# Fitting a helical minibinder to a minor capsid protein

This site on a minor capsid protein from Bacteroidota poses a mixed chemical problem. Its strands and loops expose aromatic and aliphatic side chains beside acids and amides, so a binder must cover greasy surface without leaving polar groups short of partners. All structures and binding effects here come from computation, not measurement.

Target sequence: MITTLKAIDIVWKRLNESPLKTAVNGGVYKQKRPLNSKKEDVIINSPTIVNLQLQEGLINVNIHVPNLLLSNNGAQDNSQPDHVRLEQLADIAASSLTDVWSDDGQINYDIQSQTVFEDEQTNAHYVNFRITFYSVNI

Starting binder: SREEREVAAVLEAQRLAVEYHKKIRANGGVPDEERRQYILGILETLYREIPEYRPEIDGIRAMLN

Predicted complex (target, then binder):
């Protein structure tokens, strides 16, 4: 039986050893983004803290990218998403998170969905990957 | 060994069920009843033949619903 915290550790290890770690200018963290970070950070958490009784769980992978700083009509605008950077990092992350099997075949995880959300408080947007995590304990 | 073959059979059933579950989810939840029955038949055989793995087989079966 694999707990939610262990599943988060497994996905964290995958990403920390992947090209995504090298591509971002921040870090790969579990649960929370560092306080006041203005860097590109990757956060792995779960919407639910449960034991994985039936071999299926949900993991979030959030890739934070600061908004563009633009000059529009003589004023600064820091509200717009950096679409190009979000897409670049999302593509890199997807290559590491698509249909991943452990060597012993007991674990699989895969991307269920991908959505972009705004984080007004940090003047950033993030790509959320919703990961379905499957496990069997043999 | 026999034990290694039994573990491999359960893990293959797991793979089939995971792939089925992902396919159905990607297809709006529309079941593939022929494929589902194929995998259920495998699980029924394993359930009968490998009683020590019945809890794991039950968990695999749940992914087909």
């Amino acid at each position: 039986m694999i707990t939610t915290l262990k599943a988060i550790d497994i996905v964290w290890k995958r990403l920390n050893e992947s090209p995504l770690k090298t591509a971002v200018n921040g870090g790969v963290y579990k649960q929370k983004r560092p306080l006041n970070s203005k860097k590109e950070d990757v956060i792995i958490n779960s919407p639910t803290i449960v034991n994985l009784q039936l071999q299926e769980g949900l993991i979030n992978v959030n890739i934070h990218v600061p908004n563009l700083l633009l000059s529009n009509n003589g004023a600064q605008d820091n509200s717009q998403p950096d679409h190009v950077r979000l897409e670049q990092l999302a593509d890199i992350a997807a290559s590491s998170l698509t249909d991943v099997w452990s060597d012993d075949g007991q674990i699989n995880y895969d991307i269920q969905s991908q959505t972009v959300f705004e984080d007004e408080q940090t003047n950033a947007h993030y790509v959320n990957f919703r990961i379905t995590f499957y496990s069997v304990n043999i | 060994s026999r034990e290694e073959r039994e573990v491999a059979a359960v893990l293959e059933a797991q793979r089939l069920a995971v792939e089925y579950h992902k396919k159905i989810r990607a297809n709006g939840g529309v079941p593939d009843e022929e494929r589902r029955q194929y995998i259920l038949g495998i699980l029924e055989t394993l359930y009968r033949e490998i009683p020590e793995y019945r809890p794991e087989i039950d968990g695999i079966r749940a992914m087909l619903n």

The binder's first helix runs from target Ile138, past Trp101 and Tyr134, to the acids Asp99, Asp110 and Glu56. Its third helix lies alongside and carries a Glu56 of its own. Each design is built on the best design so far, and mutations carry forward only when they improve on it.

## 1. V10I/H21Y/G59M

Binder Val10 touches target Ile138, His21 hydrogen-bonds to target Tyr134, and Gly59 grazes target Leu54 and Gln55. V10I/H21Y/G59M is predicted to weaken binding. The complex cannot be placed reliably, so no contacts explain the loss.

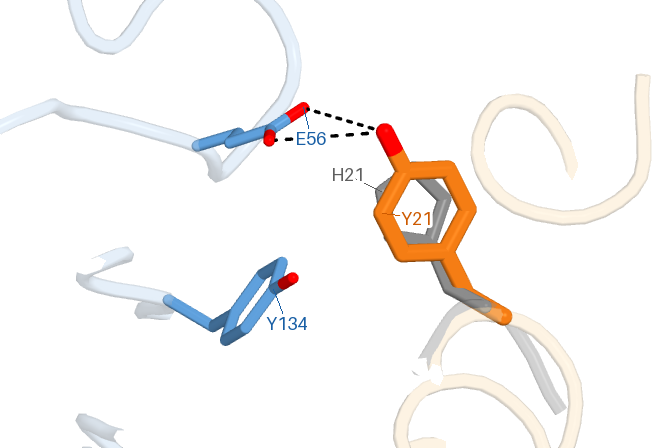
H21Y near target Glu56 and Tyr134, with the old side chain gray, the new one orange and target residues blue. Dashes in these pictures mark polar contacts in a single prediction; the text follows the consensus of the predictions, so the two can differ.

## 2. M63F

Binder Met63, on the third helix, rests against target Tyr134. Modelling suggests that M63F loosens binding. No dependable pose emerges, so a poor fit for the rigid ring is only a guess.

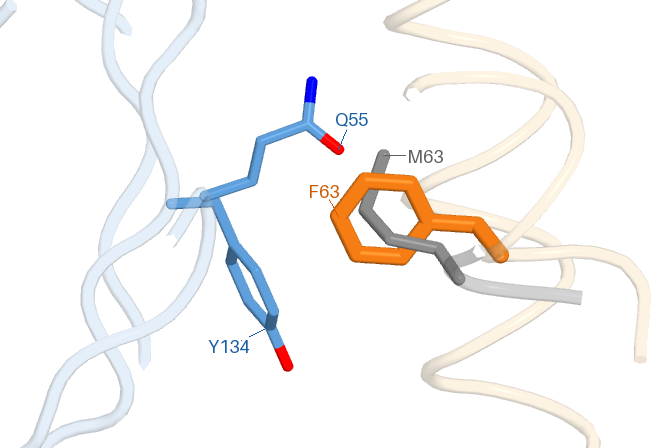
M63F beside target Gln55 and Tyr134.

## 3. Q14F

Binder Gln14, midway along the first helix, touches target Val136. Q14F is expected to make the binder bind far better, and it carries forward. The ring keeps Val136 and also reaches target Trp101, Gln106, Tyr134 and Ser135. It probably fills a largely hydrophobic hollow that the polar glutamine covers poorly.

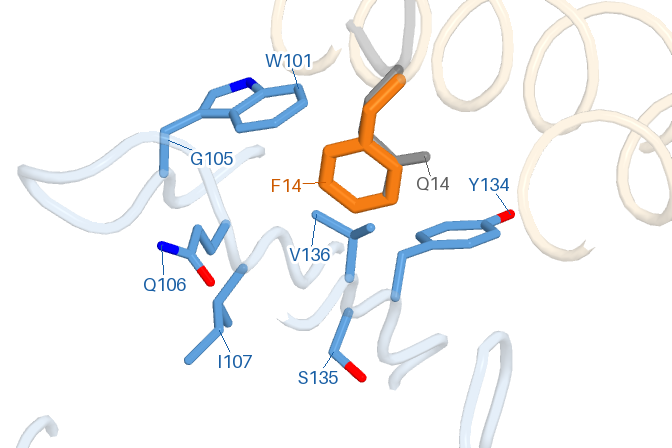
Q14F among target Trp101, Gln106, Tyr134, Ser135 and Val136.

## 4. V7K

Binder Val7, early in the first helix, leans on target Ile138. Against the best design so far, V7K is predicted to leave binding about unchanged, and it is not kept. Lysine still meets Ile138, presumably through its aliphatic stem, and binder Glu56 now touches that residue too.

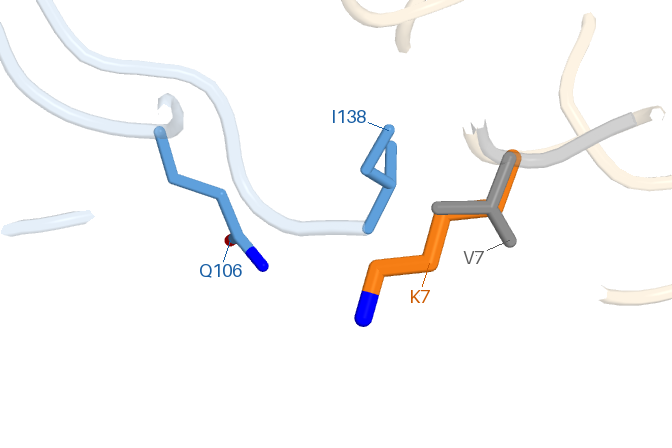
V7K near target Gln106 and Ile138.

## 5. L11F/E56D/G59Q

Binder Leu11 contacts target Gln106 and Ile138, while binder Glu56 meets target Val136 and Gly59 skims target Gln55. L11F/E56D/G59Q greatly weakens predicted binding. Phe11 adds Val136 and Gln59 hydrogen-bonds with target Gln55 and Ser135, but the shorter Asp56 nearly loses contact. Added hydrogen bonds are no guarantee of improvement, and the blame cannot be divided here.

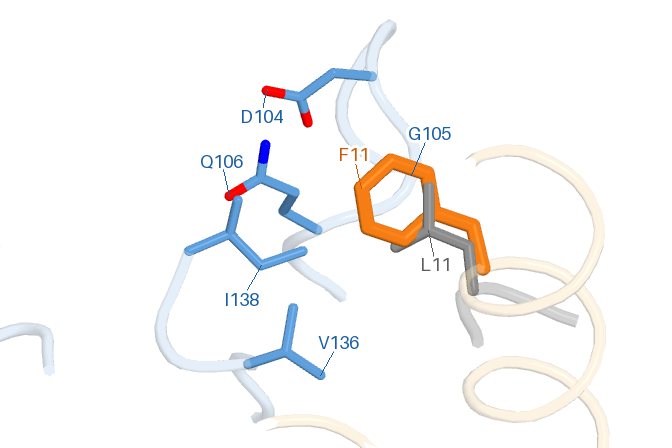
L11F beside target Gln106, Val136 and Ile138.

## 6. K22R

Binder Lys22 forms salt bridges with target Asp99 and Asp110, hydrogen-bonds to Asn108 and lies against Tyr134. The modelled complex suggests that K22R loosens binding. Arginine keeps the polar partners but leaves Tyr134, and binder Arg25 loses its salt bridge to target Glu56. The broader guanidinium may fit less neatly despite its equal charge.

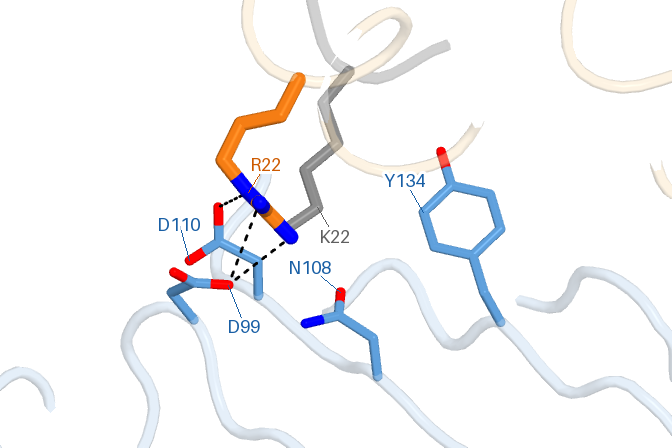
K22R among target Asp99, Asn108, Asp110 and Tyr134.

## 7. E56L

Binder Glu56, on the third helix, sits against target Val136. E56L is expected to make binding worse. Leucine adds target Gln53 and Leu54, but binder Phe14 loses target Gln106 and Ser135, and binder Val10 leaves Ile138. The new contacts may pull the first helix out of position.

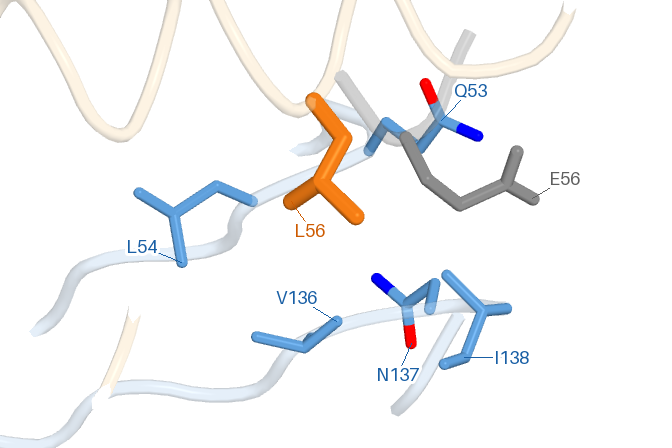
Binder E56L near target Gln53, Leu54 and Val136.

## 8. V18I

Binder Val18 nestles among target Trp101, Asn108 and Tyr134. V18I is predicted to give a far poorer binder. Isoleucine has the same neighbours, while binder Lys22 slips off Tyr134. So large a penalty for an extra carbon suggests that valine already fills the space.

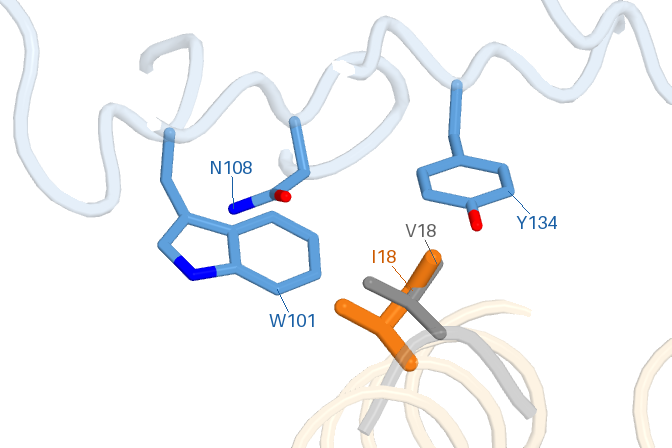
V18I among target Trp101, Asn108 and Tyr134.

## 9. V7Y

Binder Val7 touches target Ile138. V7Y weakens the computed binding. Tyrosine keeps that contact and adds a hydrogen bond to target Gln106, so the contacts do not explain the loss.

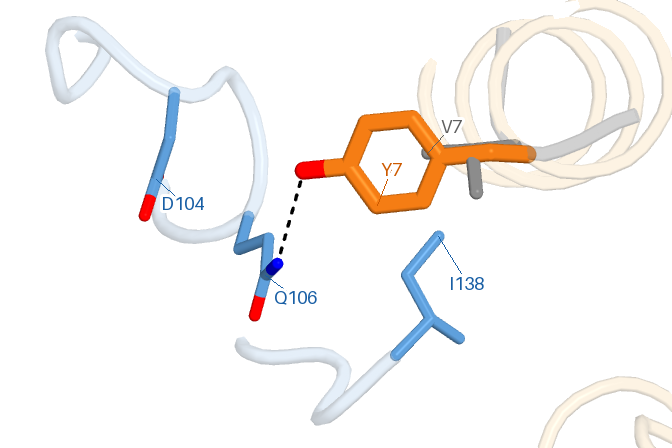
V7Y near target Asp104, Gln106 and Ile138.

## 10. L11R/R15W/Y53L

Binder Leu11 meets target Gln106 and Ile138, Arg15 lies on target Trp101, and loop residue Tyr53 also covers Ile138. Modelling suggests that L11R/R15W/Y53L loosens binding greatly. Arg11 trades Gln106 for target Gly105, Trp15 stays on Trp101, and Leu53 scarcely reaches Ile138. Poorer hydrophobic cover around Ile138 is plausible, though no mutation is isolated.

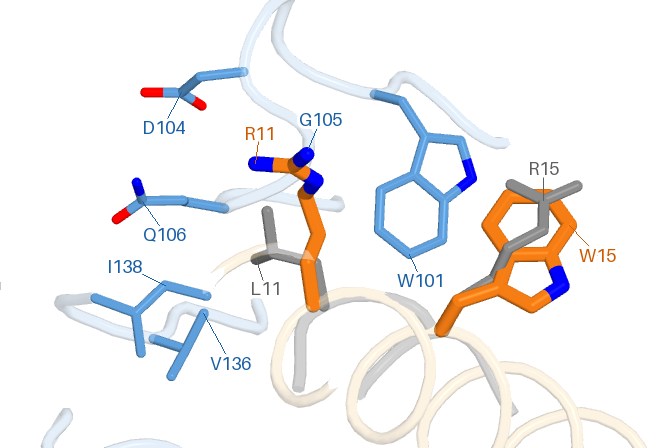
L11R/R15W beside target Trp101, Gly105, Gln106 and Ile138.

## 11. R25Q/Y53L/I60Y

Binder Arg25 pairs with target Glu56, hydrogen-bonds to Thr132 and touches Gln112; binder Tyr53 and Ile60 meet target Ile138 and Val136, respectively. R25Q/Y53L/I60Y is expected to worsen binding. Leu53 and Tyr60 retain those partners, but Gln25 offers only a hydrogen bond to target Glu56. The lost charge pairing may contribute.

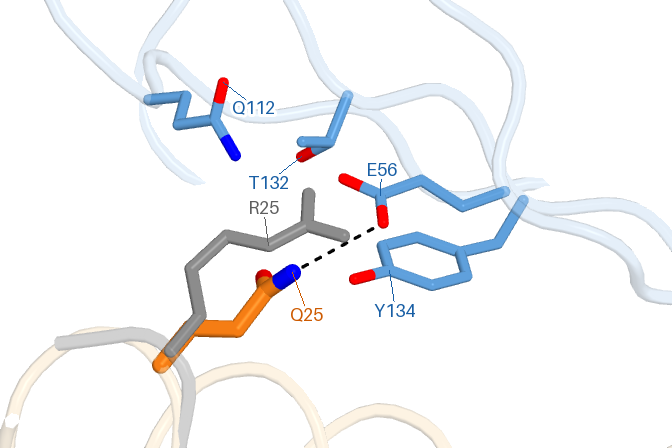
R25Q near target Glu56, Gln112 and Thr132.

## 12. R25N

Here binder Arg25, which reaches target Glu56, Gln112 and Thr132, changes alone. R25N is predicted to leave a poorer binder. Asparagine merely brushes target Gln112 and Tyr134, suggesting that this position benefits from arginine's length and charge.

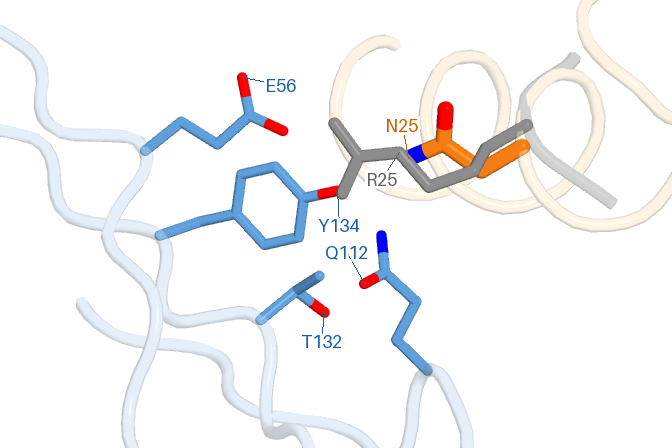
R25N near target Glu56, Gln112, Thr132 and Tyr134.

## 13. M63I

Binder Met63 contacts target Tyr134. M63I leaves predicted binding roughly as it is, and methionine stays. Isoleucine meets the same ring, so the position seems to accept these aliphatic shapes more readily than phenylalanine.

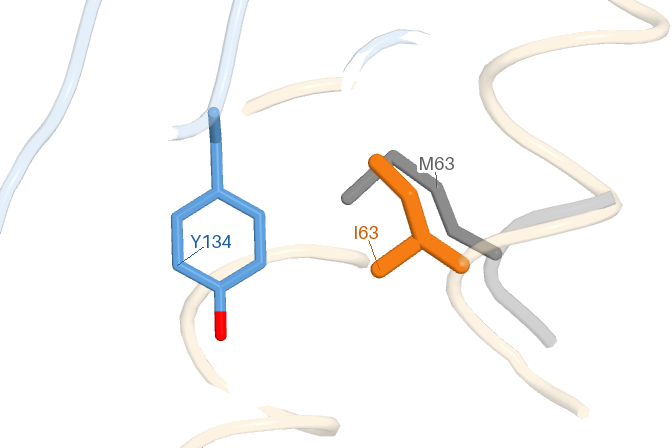
M63I beside target Tyr134.

## 14. E56I

Binder Glu56 rests on target Val136. The modelled complex suggests that E56I loosens binding. Isoleucine adds target Gln53 and Ile138, while binder Phe14 loses target Ser135 and binder Lys22 loses target Asn108 and Tyr134. As with leucine, local gains appear to cost contacts along the first helix.

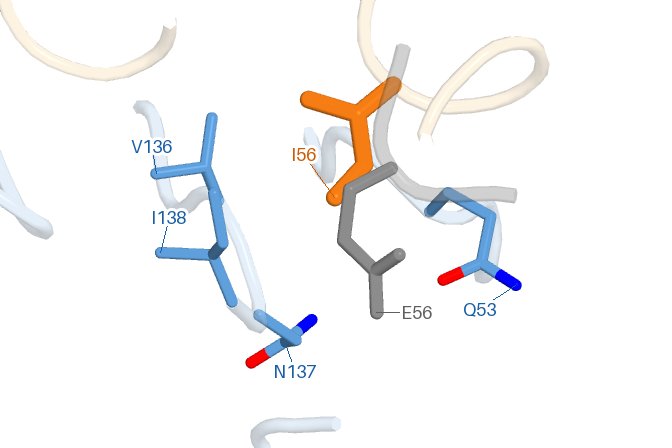
Binder E56I near target Gln53, Val136 and Ile138.

## 15. V10I/K22Y/I60M

Binder Val10 and Ile60 touch target Ile138 and Val136, respectively, and Lys22 bridges target Asp99 and Asp110. V10I/K22Y/I60M is expected to make binding far worse. Ile10 keeps its partner, Met60 makes only glancing contact, and Tyr22 hydrogen-bonds to target Asn108 but cannot form salt bridges. Removing the charge is a likely contributor, though it is not tested alone.

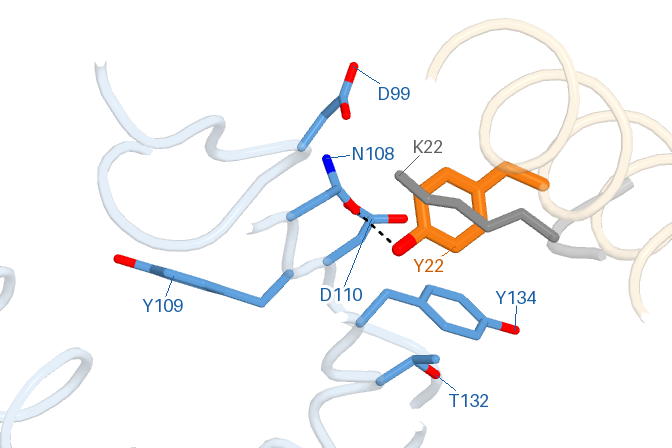
K22Y among target Asp99, Asn108, Asp110 and Tyr134.

## 16. V7K/H21R/G59F

Binder Val7 touches target Ile138, His21 hydrogen-bonds to target Glu56 and Tyr134, and Gly59 grazes target Gln55. V7K/H21R/G59F is predicted to give a better binder, and all three mutations join Q14F in the best design so far.

Lys7 stays on Ile138, Arg21 takes over from binder Arg25 in the salt bridge to target Glu56, and Phe59 spreads across target Gln55, Glu56 and Val136. Since V7K alone changes little, the gain probably comes from the new charge pair, the added ring, or both.

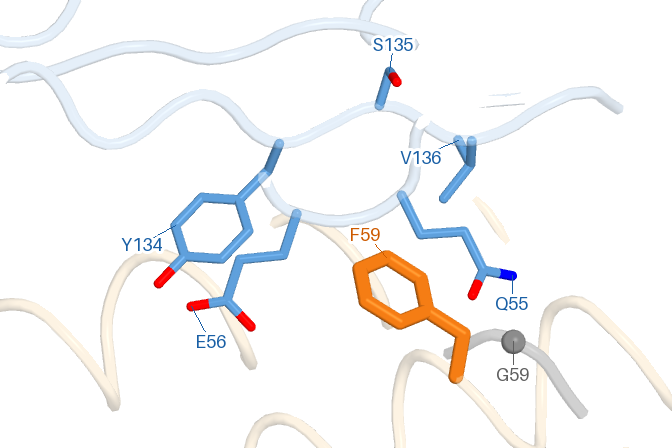
G59F beside target Gln55, Glu56 and Val136.

## 17. V10T/F14E/M63L

Binder Val10 and Met63 contact target Ile138 and Tyr134, respectively, and Phe14 sits between target Trp101, Tyr134 and Val136. V10T/F14E/M63L greatly weakens predicted binding. There is no reliable pose to inspect. A carboxylate in the hydrophobic hollow is the natural suspect, but the other mutations may share responsibility.

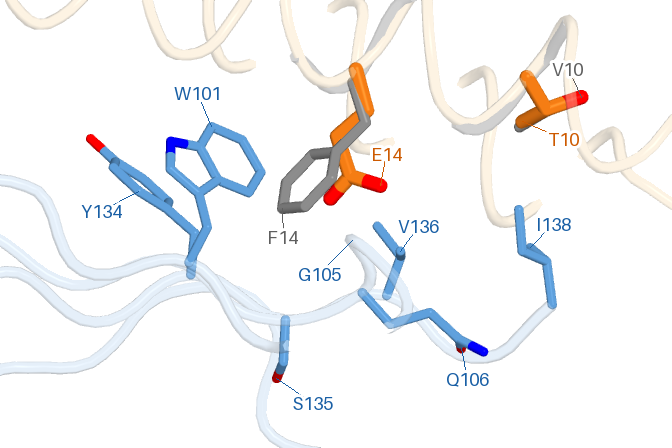
F14E/V10T laid onto the earlier design's pose, near target Trp101, Tyr134, Val136 and Ile138.

## 18. F14L/R21H/F59G

Binder Phe14 occupies the hollow, Arg21 pairs with target Glu56, and Phe59 covers target Gln55, Glu56 and Val136. Modelling suggests that F14L/R21H/F59G loosens binding greatly. Leu14 reaches only target Trp101 and Val136, while His21 and Gly59 hardly engage. Lost packing and the lost salt bridge probably act together.

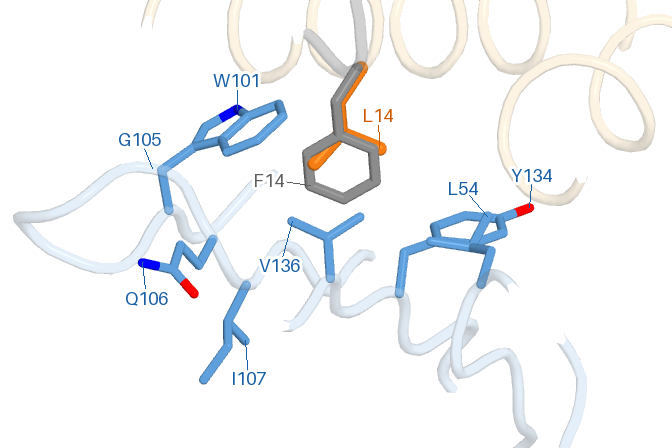
F14L among target Trp101, Gln106, Tyr134 and Val136.

## 19. K22R/E52K/F59G

Binder Lys22 pairs with target Asp99 and Asp110, loop residue Glu52 has no lasting target contact, and Phe59 lies over target Gln55, Glu56 and Val136. K22R/E52K/F59G is predicted to leave a poorer binder. Arg22 keeps the salt bridges, Lys52 remains unengaged, and Gly59 gives up the ring's contacts. Because K22R is unfavorable alone in design 6, this does not isolate the value of Phe59.

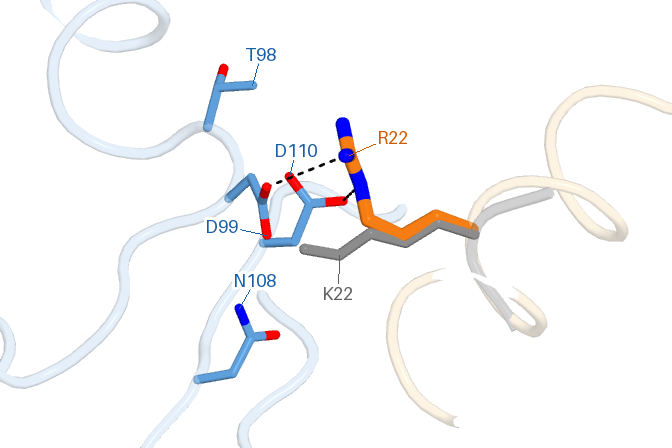
K22R near target Asp99, Asn108 and Asp110.

## What this target wants

The best design overall is design 16, carrying V7K/Q14F/H21R/G59F. Its interface is modelled with confidence, and it is predicted to bind far better than the starting binder.

Final sequence: SREEREKAAVLEAFRLAVEYRKKIRANGGVPDEERRQYILGILETLYREIPEYRPEIDFIRAMLN

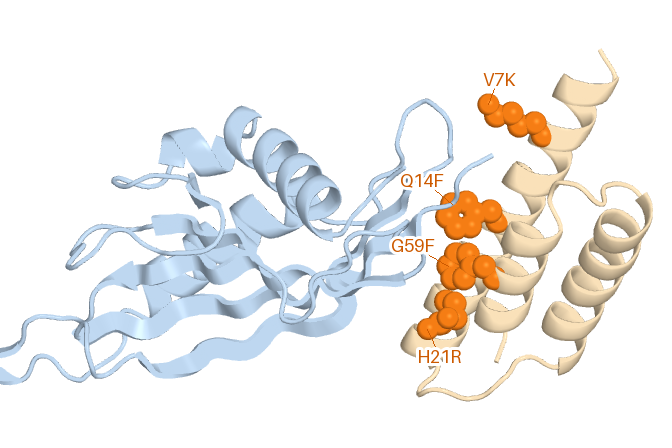
The final complex, with the target pale blue, the binder pale orange and side chains that differ from the start as orange spheres.

The predictions favor a hydrophobic centre on the binder's first helix. The clearest evidence is for phenylalanine at position 14, between target Trp101, Tyr134 and Val136, and a compact valine at 18. Binder Val10, Leu11 and Tyr53 cover target Ile138, although none is varied alone.

Toward the target's acids, the predictions favor long, positive side chains: lysine at 22 for Asp99 and Asp110, and arginine at 25 and probably 21 near target Glu56. On the third helix, they favor keeping binder Glu56, with methionine or isoleucine at 63 and, less certainly, phenylalanine at 59. Position 7 accepts valine or lysine.

They disfavor extra bulk at binder position 18, arginine at 22, a short neutral residue at 25, leucine or isoleucine at 56, tyrosine at 7 and phenylalanine at 63. New contacts at the rim seem a poor trade when they unsettle the first helix.